User: The target is the ABC-type glycine betaine transport system substrate-binding domain-containing protein from a Deltaproteobacteria bacterium.

Target sequence: MRCGQPERCAARQTASMKRAWLIALLVACGGAQATTTIRSPQDYEQVVVSVVDRVIEIFKDGGINCNMISGDLRALNGSQKVDAARMWRRDHPESNETIKKVISGRKAELEKVMGPASRQCEGPIKGLVTELTE

Starting minibinder sequence: DLKEYIKEYKEEYKEIIKKNGSEEKEGLKSYVIARMYIDSLFKAPDLTKEEKEELKELFDEIVNQ

All structures and binding outcomes here are computed predictions, not measurements.

The first trial is L28G+R35Y+A44V+F59Y. On the target, the binder's L28 grazes E111, its R35 touches I103, its A44 meets L132, and its F59 lies against I125, K126 and V129. What happens?

Reply: The variant scores far below the starting design, which remains the current lead. Binder G28 has no steady contact, Y35 still touches target I103, and V44 shifts to target R89. Y59 keeps the old ring's partners and adds a hydrogen bond to the target's K126 backbone. Glycine may weaken the binder's second helix, but no single mutation can be blamed.

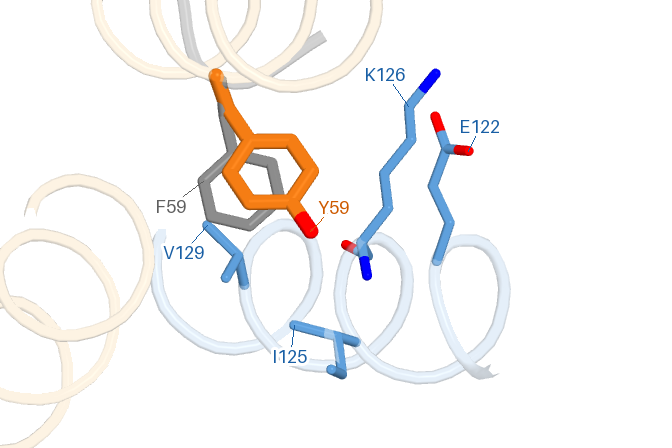
Binder F59Y near target I125, K126 and V129, with the old side chain gray, the new one orange and target residues blue. Throughout, dashed lines are the polar contacts of just the one model drawn; the text counts only contacts that most of the models share.

User: Binder A34, in the second helix, touches target L110 and M114. What does A34F do?

Reply: It is expected to hurt, so alanine stays. The ring keeps both partners and reaches target V52 and V55, but binder I33 loses target M114 and binder I38 loses target L110. The added bulk probably crowds its neighbors off this hydrophobic patch.

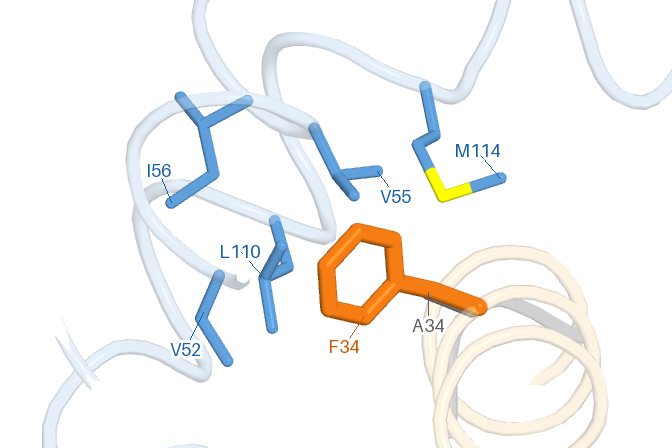
Binder A34F among target V52, V55, L110 and M114.

User: In the third helix, binder V63 contacts target E122. How does V63I fare?

Reply: It scores above the starting design and becomes the current lead. I63 touches target I125 and K126 as well as E122, while binder S30 picks up target E111. The extra carbon likely extends nonpolar packing along the target helix.

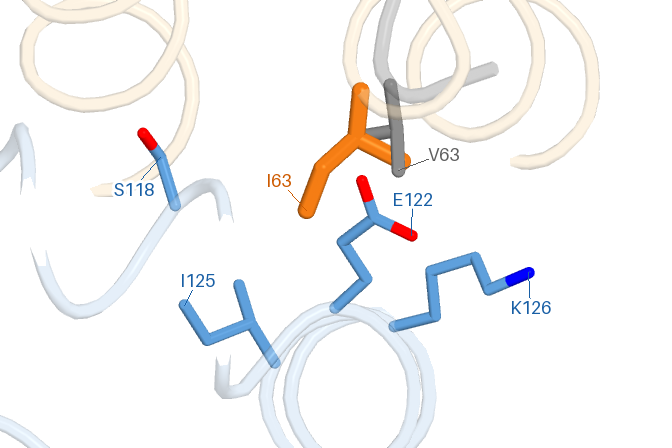
Binder V63I beside target S118, E122, I125 and K126.

User: Binder F42 sits among target V48, V51, A85 and I99. What about F42I?

Reply: It is predicted to be tolerated, with no clear gain, so F42 stays. I42 holds target A85 and I99 and trades V48 and V51 for R89, while binder K43 reaches target N96. The new contacts may offset the lost ones.

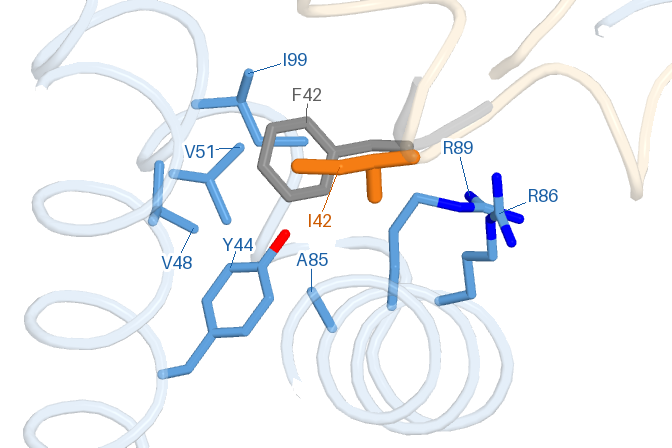
Binder F42I with target V48, V51, A85, R89 and I99.

User: Binder D60 rests against target K126 and forms a salt bridge with it. How does D60E compare?

Reply: It scores about level with the current lead and is not kept. E60 still touches target K126, without the salt bridge. Binder N64 gains a hydrogen bond to that lysine, while binder F59 loses touch with it, suggesting a roughly even exchange.

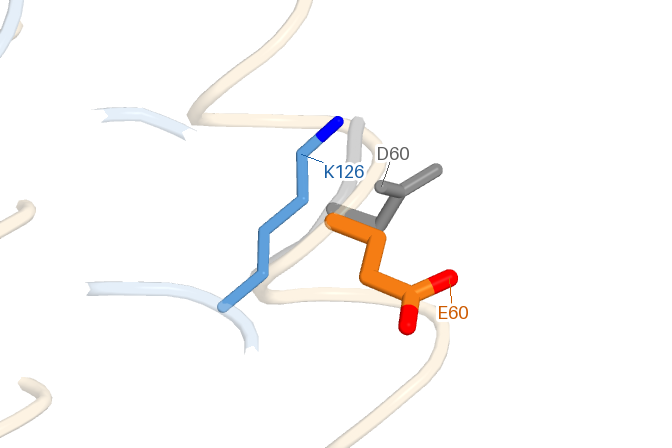
Binder D60E next to target K126.

User: In the current lead, binder S30 touches target E111 and M114. What comes of S30N?

Reply: This mutation is predicted to be advantageous and joins V63I in the current lead. N30 keeps both contacts and hydrogen-bonds to target S118. Serine makes that bond in the starting design but not after V63I, so the longer amide may reach it more reliably.

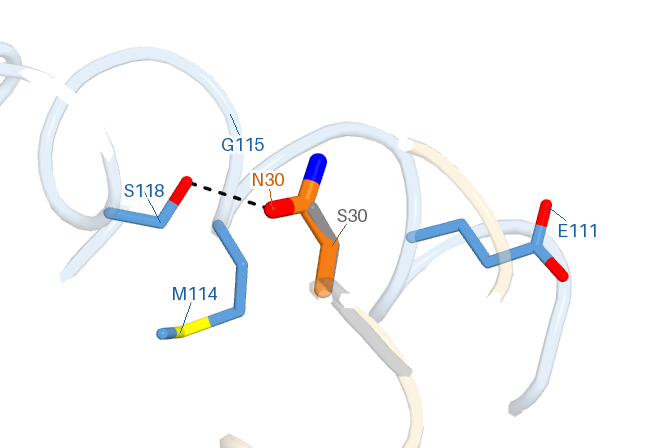
Binder S30N near target E111, M114 and S118.

User: Next is Y5M+Y31F+L41I+P45R. Binder Y5 has no steady contact, and Y31 touches target I103, K107, L110 and E111. Binder L41 meets target L76, N77 and V82, with a backbone hydrogen bond to target R86, which binder P45 also touches. What is the result?

Reply: Together they are expected to help, and all four enter the current lead. Binder M5 stays off the interface, and F31 keeps the tyrosine's partners. I41 retains the backbone bond and now lies against target V51 and V82. R45 forms a salt bridge with target D83, though it rests against the like-charged R86. Binder Y37 also gains target V129 and a hydrogen bond to N77. The salt bridge and repacking are plausible contributors, but this trial cannot separate them.

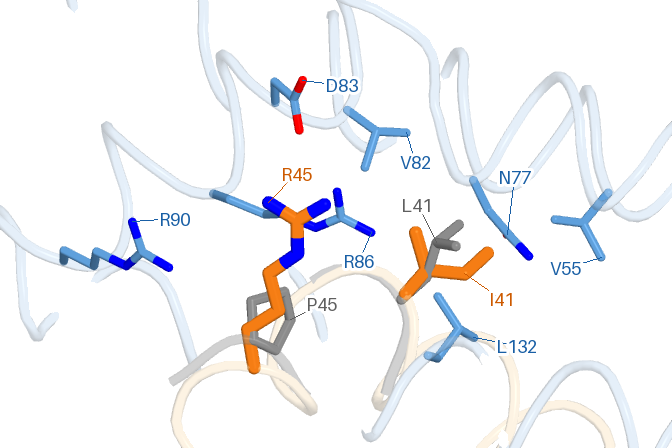
Binder L41I and P45R with target N77, V82, D83 and R86.

User: Binder K43 lies along target R89. What does K43S do?

Reply: It scores far below the current lead and is dropped. S43 only brushes target R89, and binder I41 loses target V51. Despite the like charges, lysine's long hydrocarbon stem may offer packing that serine cannot, and serine is also less favorable in a helix.

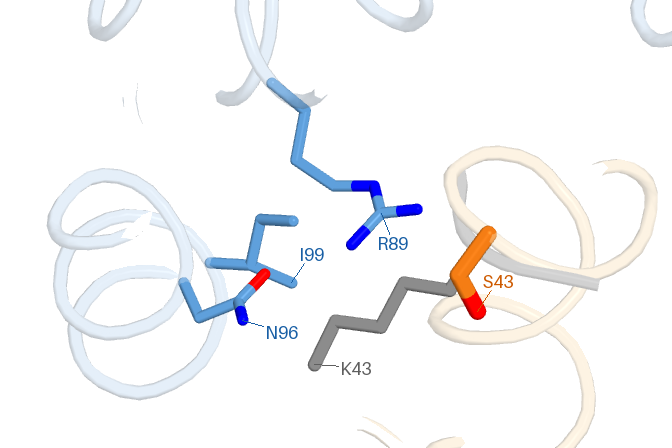
Binder K43S near target R89, N96 and I99.

User: Returning to binder F42, in its pocket of target V48, V51, A85 and I99, how does F42L fare?

Reply: It is predicted to be very damaging, so F42 stays. L42 keeps only target I99, and binder I41 and A44 lose target V51 and L132, respectively. Isoleucine is the same size and is tolerated in an earlier lead, so side-chain shape or the changed surroundings probably matter more than size alone.

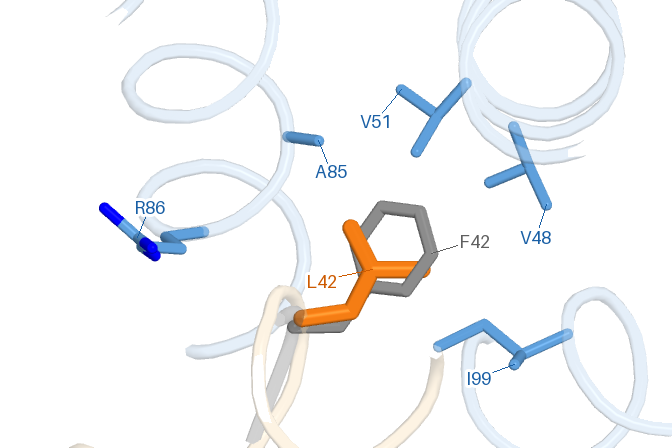
Binder F42L among target V48, V51, A85 and I99.

User: And K43A, at the binder lysine that touches target R89?

Reply: It is expected to hurt, though less than serine, and is not kept. A43 still contacts target R89, while binder I41 again loses target V51. That retained contact and alanine's preference for helices may explain the milder penalty.

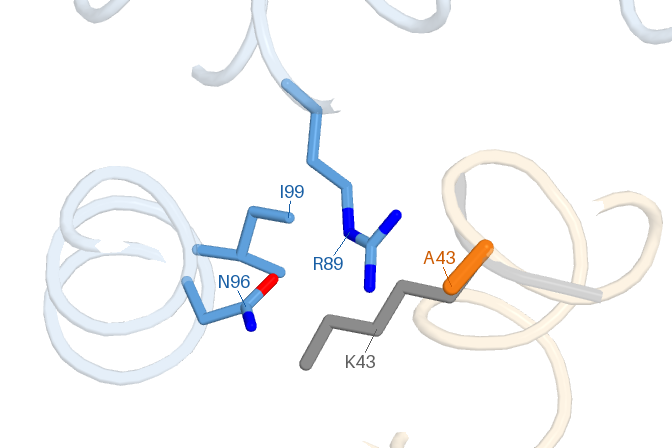
Binder K43A with target R89, N96 and I99.

User: Binder L28 makes no steady target contact in the current lead. What happens with L28E?

Reply: The variant scores far below the current lead, so leucine stays. E28 grazes target E111. Binder I41, K56 and I63 lose target V51, T130 and I125, respectively, although binder D1 gains a hydrogen bond to target N96. Repulsion between the glutamates is possible, or leucine may support the binder's own fold.

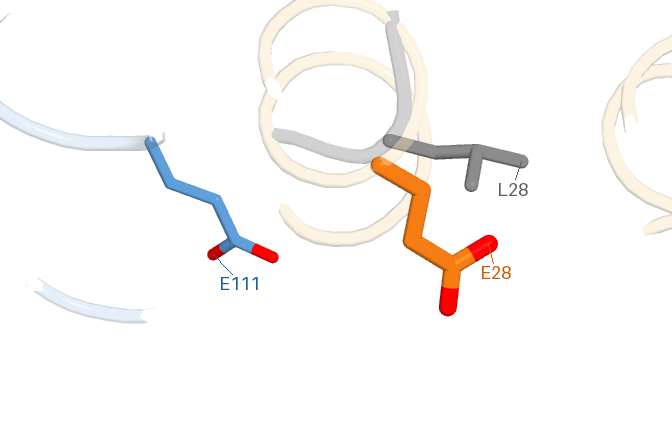
Binder L28E beside target E111.

User: Binder K56 touches target T130 and T133. How about K56R?

Reply: It is predicted to be tolerated but no better, and K56 stays. R56 keeps both partners and hydrogen-bonds to the side chain and backbone of target T133, while binder K52 loses its bond to that backbone. One binder residue seems to take over the other's job.

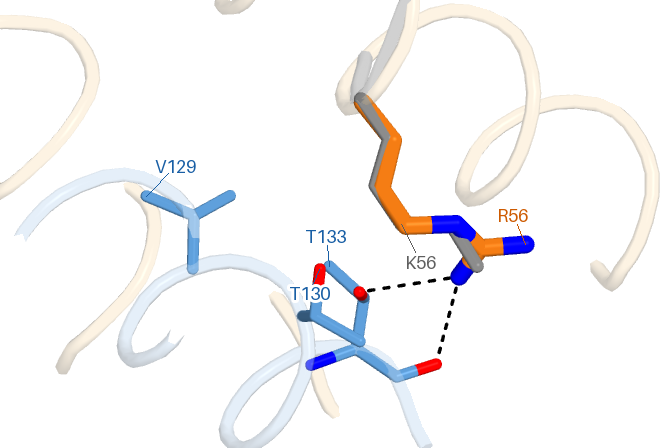
Binder K56R near target V129, T130 and T133.

User: What does F59Y do alone, given that binder F59 lies against target I125, K126 and V129?

Reply: It is expected to hurt badly and is dropped. Y59 loses target V129, and binder I33, I41 and K56 also shed contacts, despite new polar links from binder D1 to target R89 and N96. The hydroxyl may fit this largely nonpolar site poorly. It could also contribute to the first trial's result, although the V129 contact survives there.

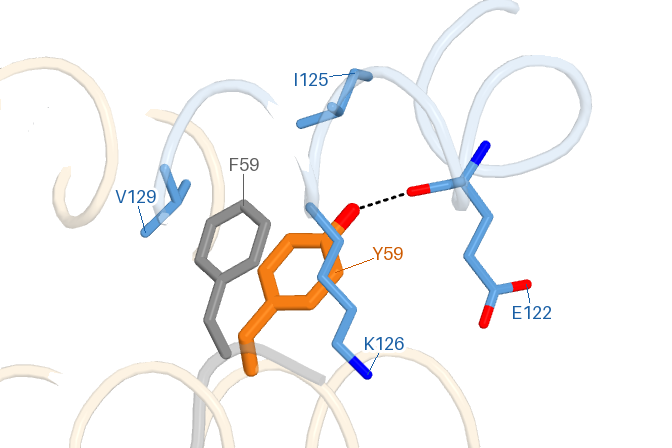
Binder F59Y with target E122, I125, K126 and V129.

User: Binder S40 only skims target V129 and L132. What about S40A?

Reply: It scores about the same as the current lead, which stays unchanged. A40 lightly touches target L132, so the serine hydroxyl appears dispensable. Binder I41 loses target V51 here too, which suggests that this loss alone does not explain the poor results elsewhere.

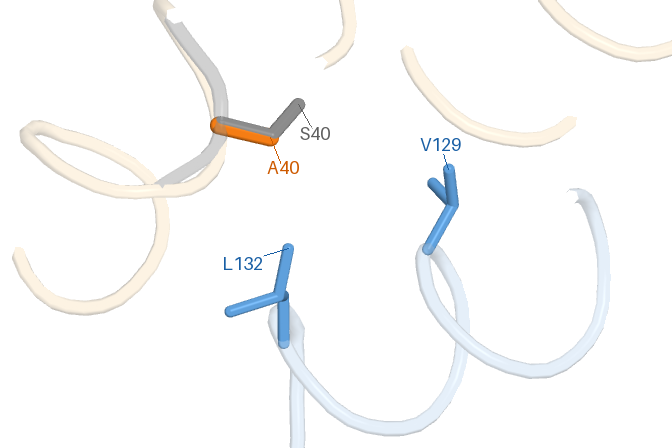
Binder S40A beside target V129 and L132.

User: Consider R35M+I41V+F42E+L55Q. Binder R35 touches target I103, and I41 meets target V51 and V82 while bonding to R86. Binder F42 occupies its pocket, and L55 brushes target V129 and T133. How does this compare?

Reply: The set is predicted to be severely damaging and is discarded. The binder cannot be placed on the target with confidence, so there are no new contacts to interpret. Putting a charged glutamate into a hydrophobic pocket is a likely cost, but the other mutations may share the blame.

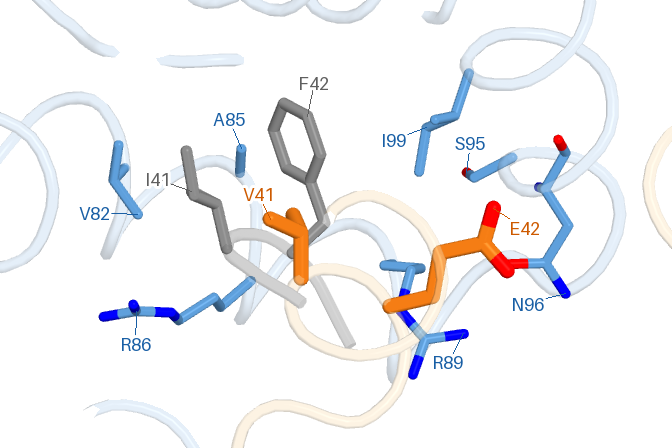
Binder F42E and I41V, laid onto the current lead's pose, near target V82, A85, R86, R89 and I99.

User: Next is L2M+F31I+A44L+D60A. Binder L2 grazes target R89, and F31 touches target I103, K107, L110 and E111. Binder A44 meets target L132 and T133, and D60 pairs with target K126. What follows?

Reply: This variant scores far below the current lead and is not kept. Binder M2 has no steady contact, I31 loses target I103, L44 only skims target L132, and A60 touches target K126 without a salt bridge. Binder Y37 also loses its bond to target N77. Poorer packing and the missing charge pair may add up, though neither is isolated.

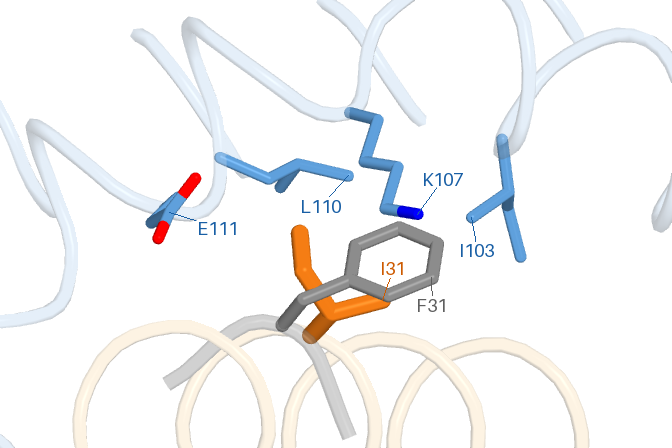
Binder F31I among target I103, K107, L110 and E111.

User: What about F42Y+R45V+L55M+I63Y? Binder F42 sits in its pocket, and R45 pairs with target D83 beside R86. Binder L55 brushes target V129 and T133, and I63 touches target S118, E122, I125 and K126.

Reply: The combination is expected to hurt greatly, so the current lead stands. Binder Y42 keeps the pocket contacts and adds a backbone hydrogen bond to target R89. Y63 bonds to the target's S118 backbone but loses I125, while V45 and M55 only graze the target. The salt bridges from binder R45 to target D83 and binder D46 to target R90 disappear. These losses may outweigh the new bonds, but the cause cannot be assigned to one mutation.

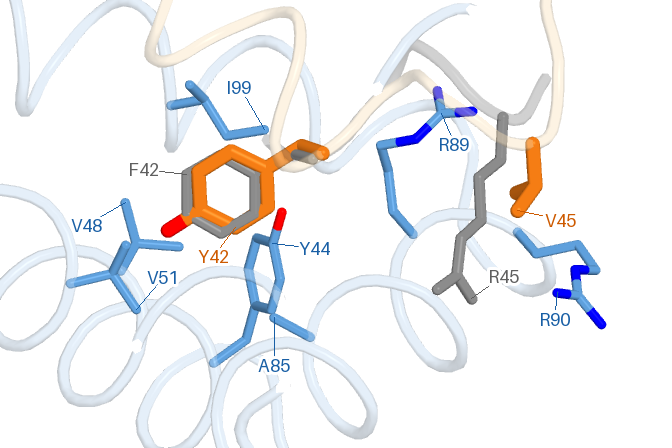
Binder F42Y and R45V with target V48, V51, A85, R89, R90 and I99.

User: Which design is best overall?

Reply: The one carrying Y5M+S30N+Y31F+L41I+P45R+V63I. It scores far above the starting design, and its interface is predicted with confidence.

Final sequence: DLKEMIKEYKEEYKEIIKKNGSEEKEGLKNFVIARMYIDSIFKARDLTKEEKEELKELFDEIINQ

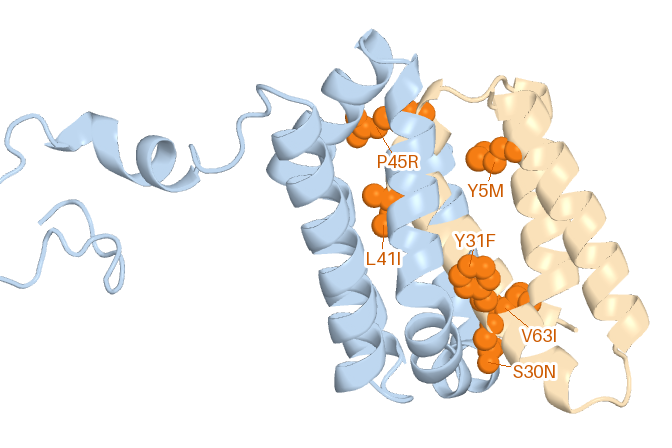
The whole final complex, with the target pale blue, the binder pale orange and side chains that differ from the start as orange spheres.

User: What does this target want from a binder?

Reply: The predictions favor a hydrophobic face on the binder's second helix. F31, A34 and I38 cover the target patch around I103, L110 and M114, Y37 lies against target L73, L128 and L132, and I41 and F42 engage the target around V51, V82, A85 and I99. Binder position 34 prefers a small side chain, and position 42 suits phenylalanine, with isoleucine tolerated in an earlier lead. On the third helix, F59 and I63 are favored against target I125 and K126.

Around this core, the best design has binder N30 bonding to target S118 and the long K43 lying along target R89. Its salt bridges join binder E8 to target K100, R45 to target D83, D46 to target R89 and R90, and D60 to target K126, although R45 is supported only as part of a group. Conservative changes at binder positions 40, 56 and 60 make little predicted difference.

In the binder, the predictions argue against phenylalanine at 34, leucine and probably a charge at 42, short side chains at 43, tyrosine at 59 and glutamate at 28. They tend to favor modest changes that add contacts while leaving the neighboring ones in place.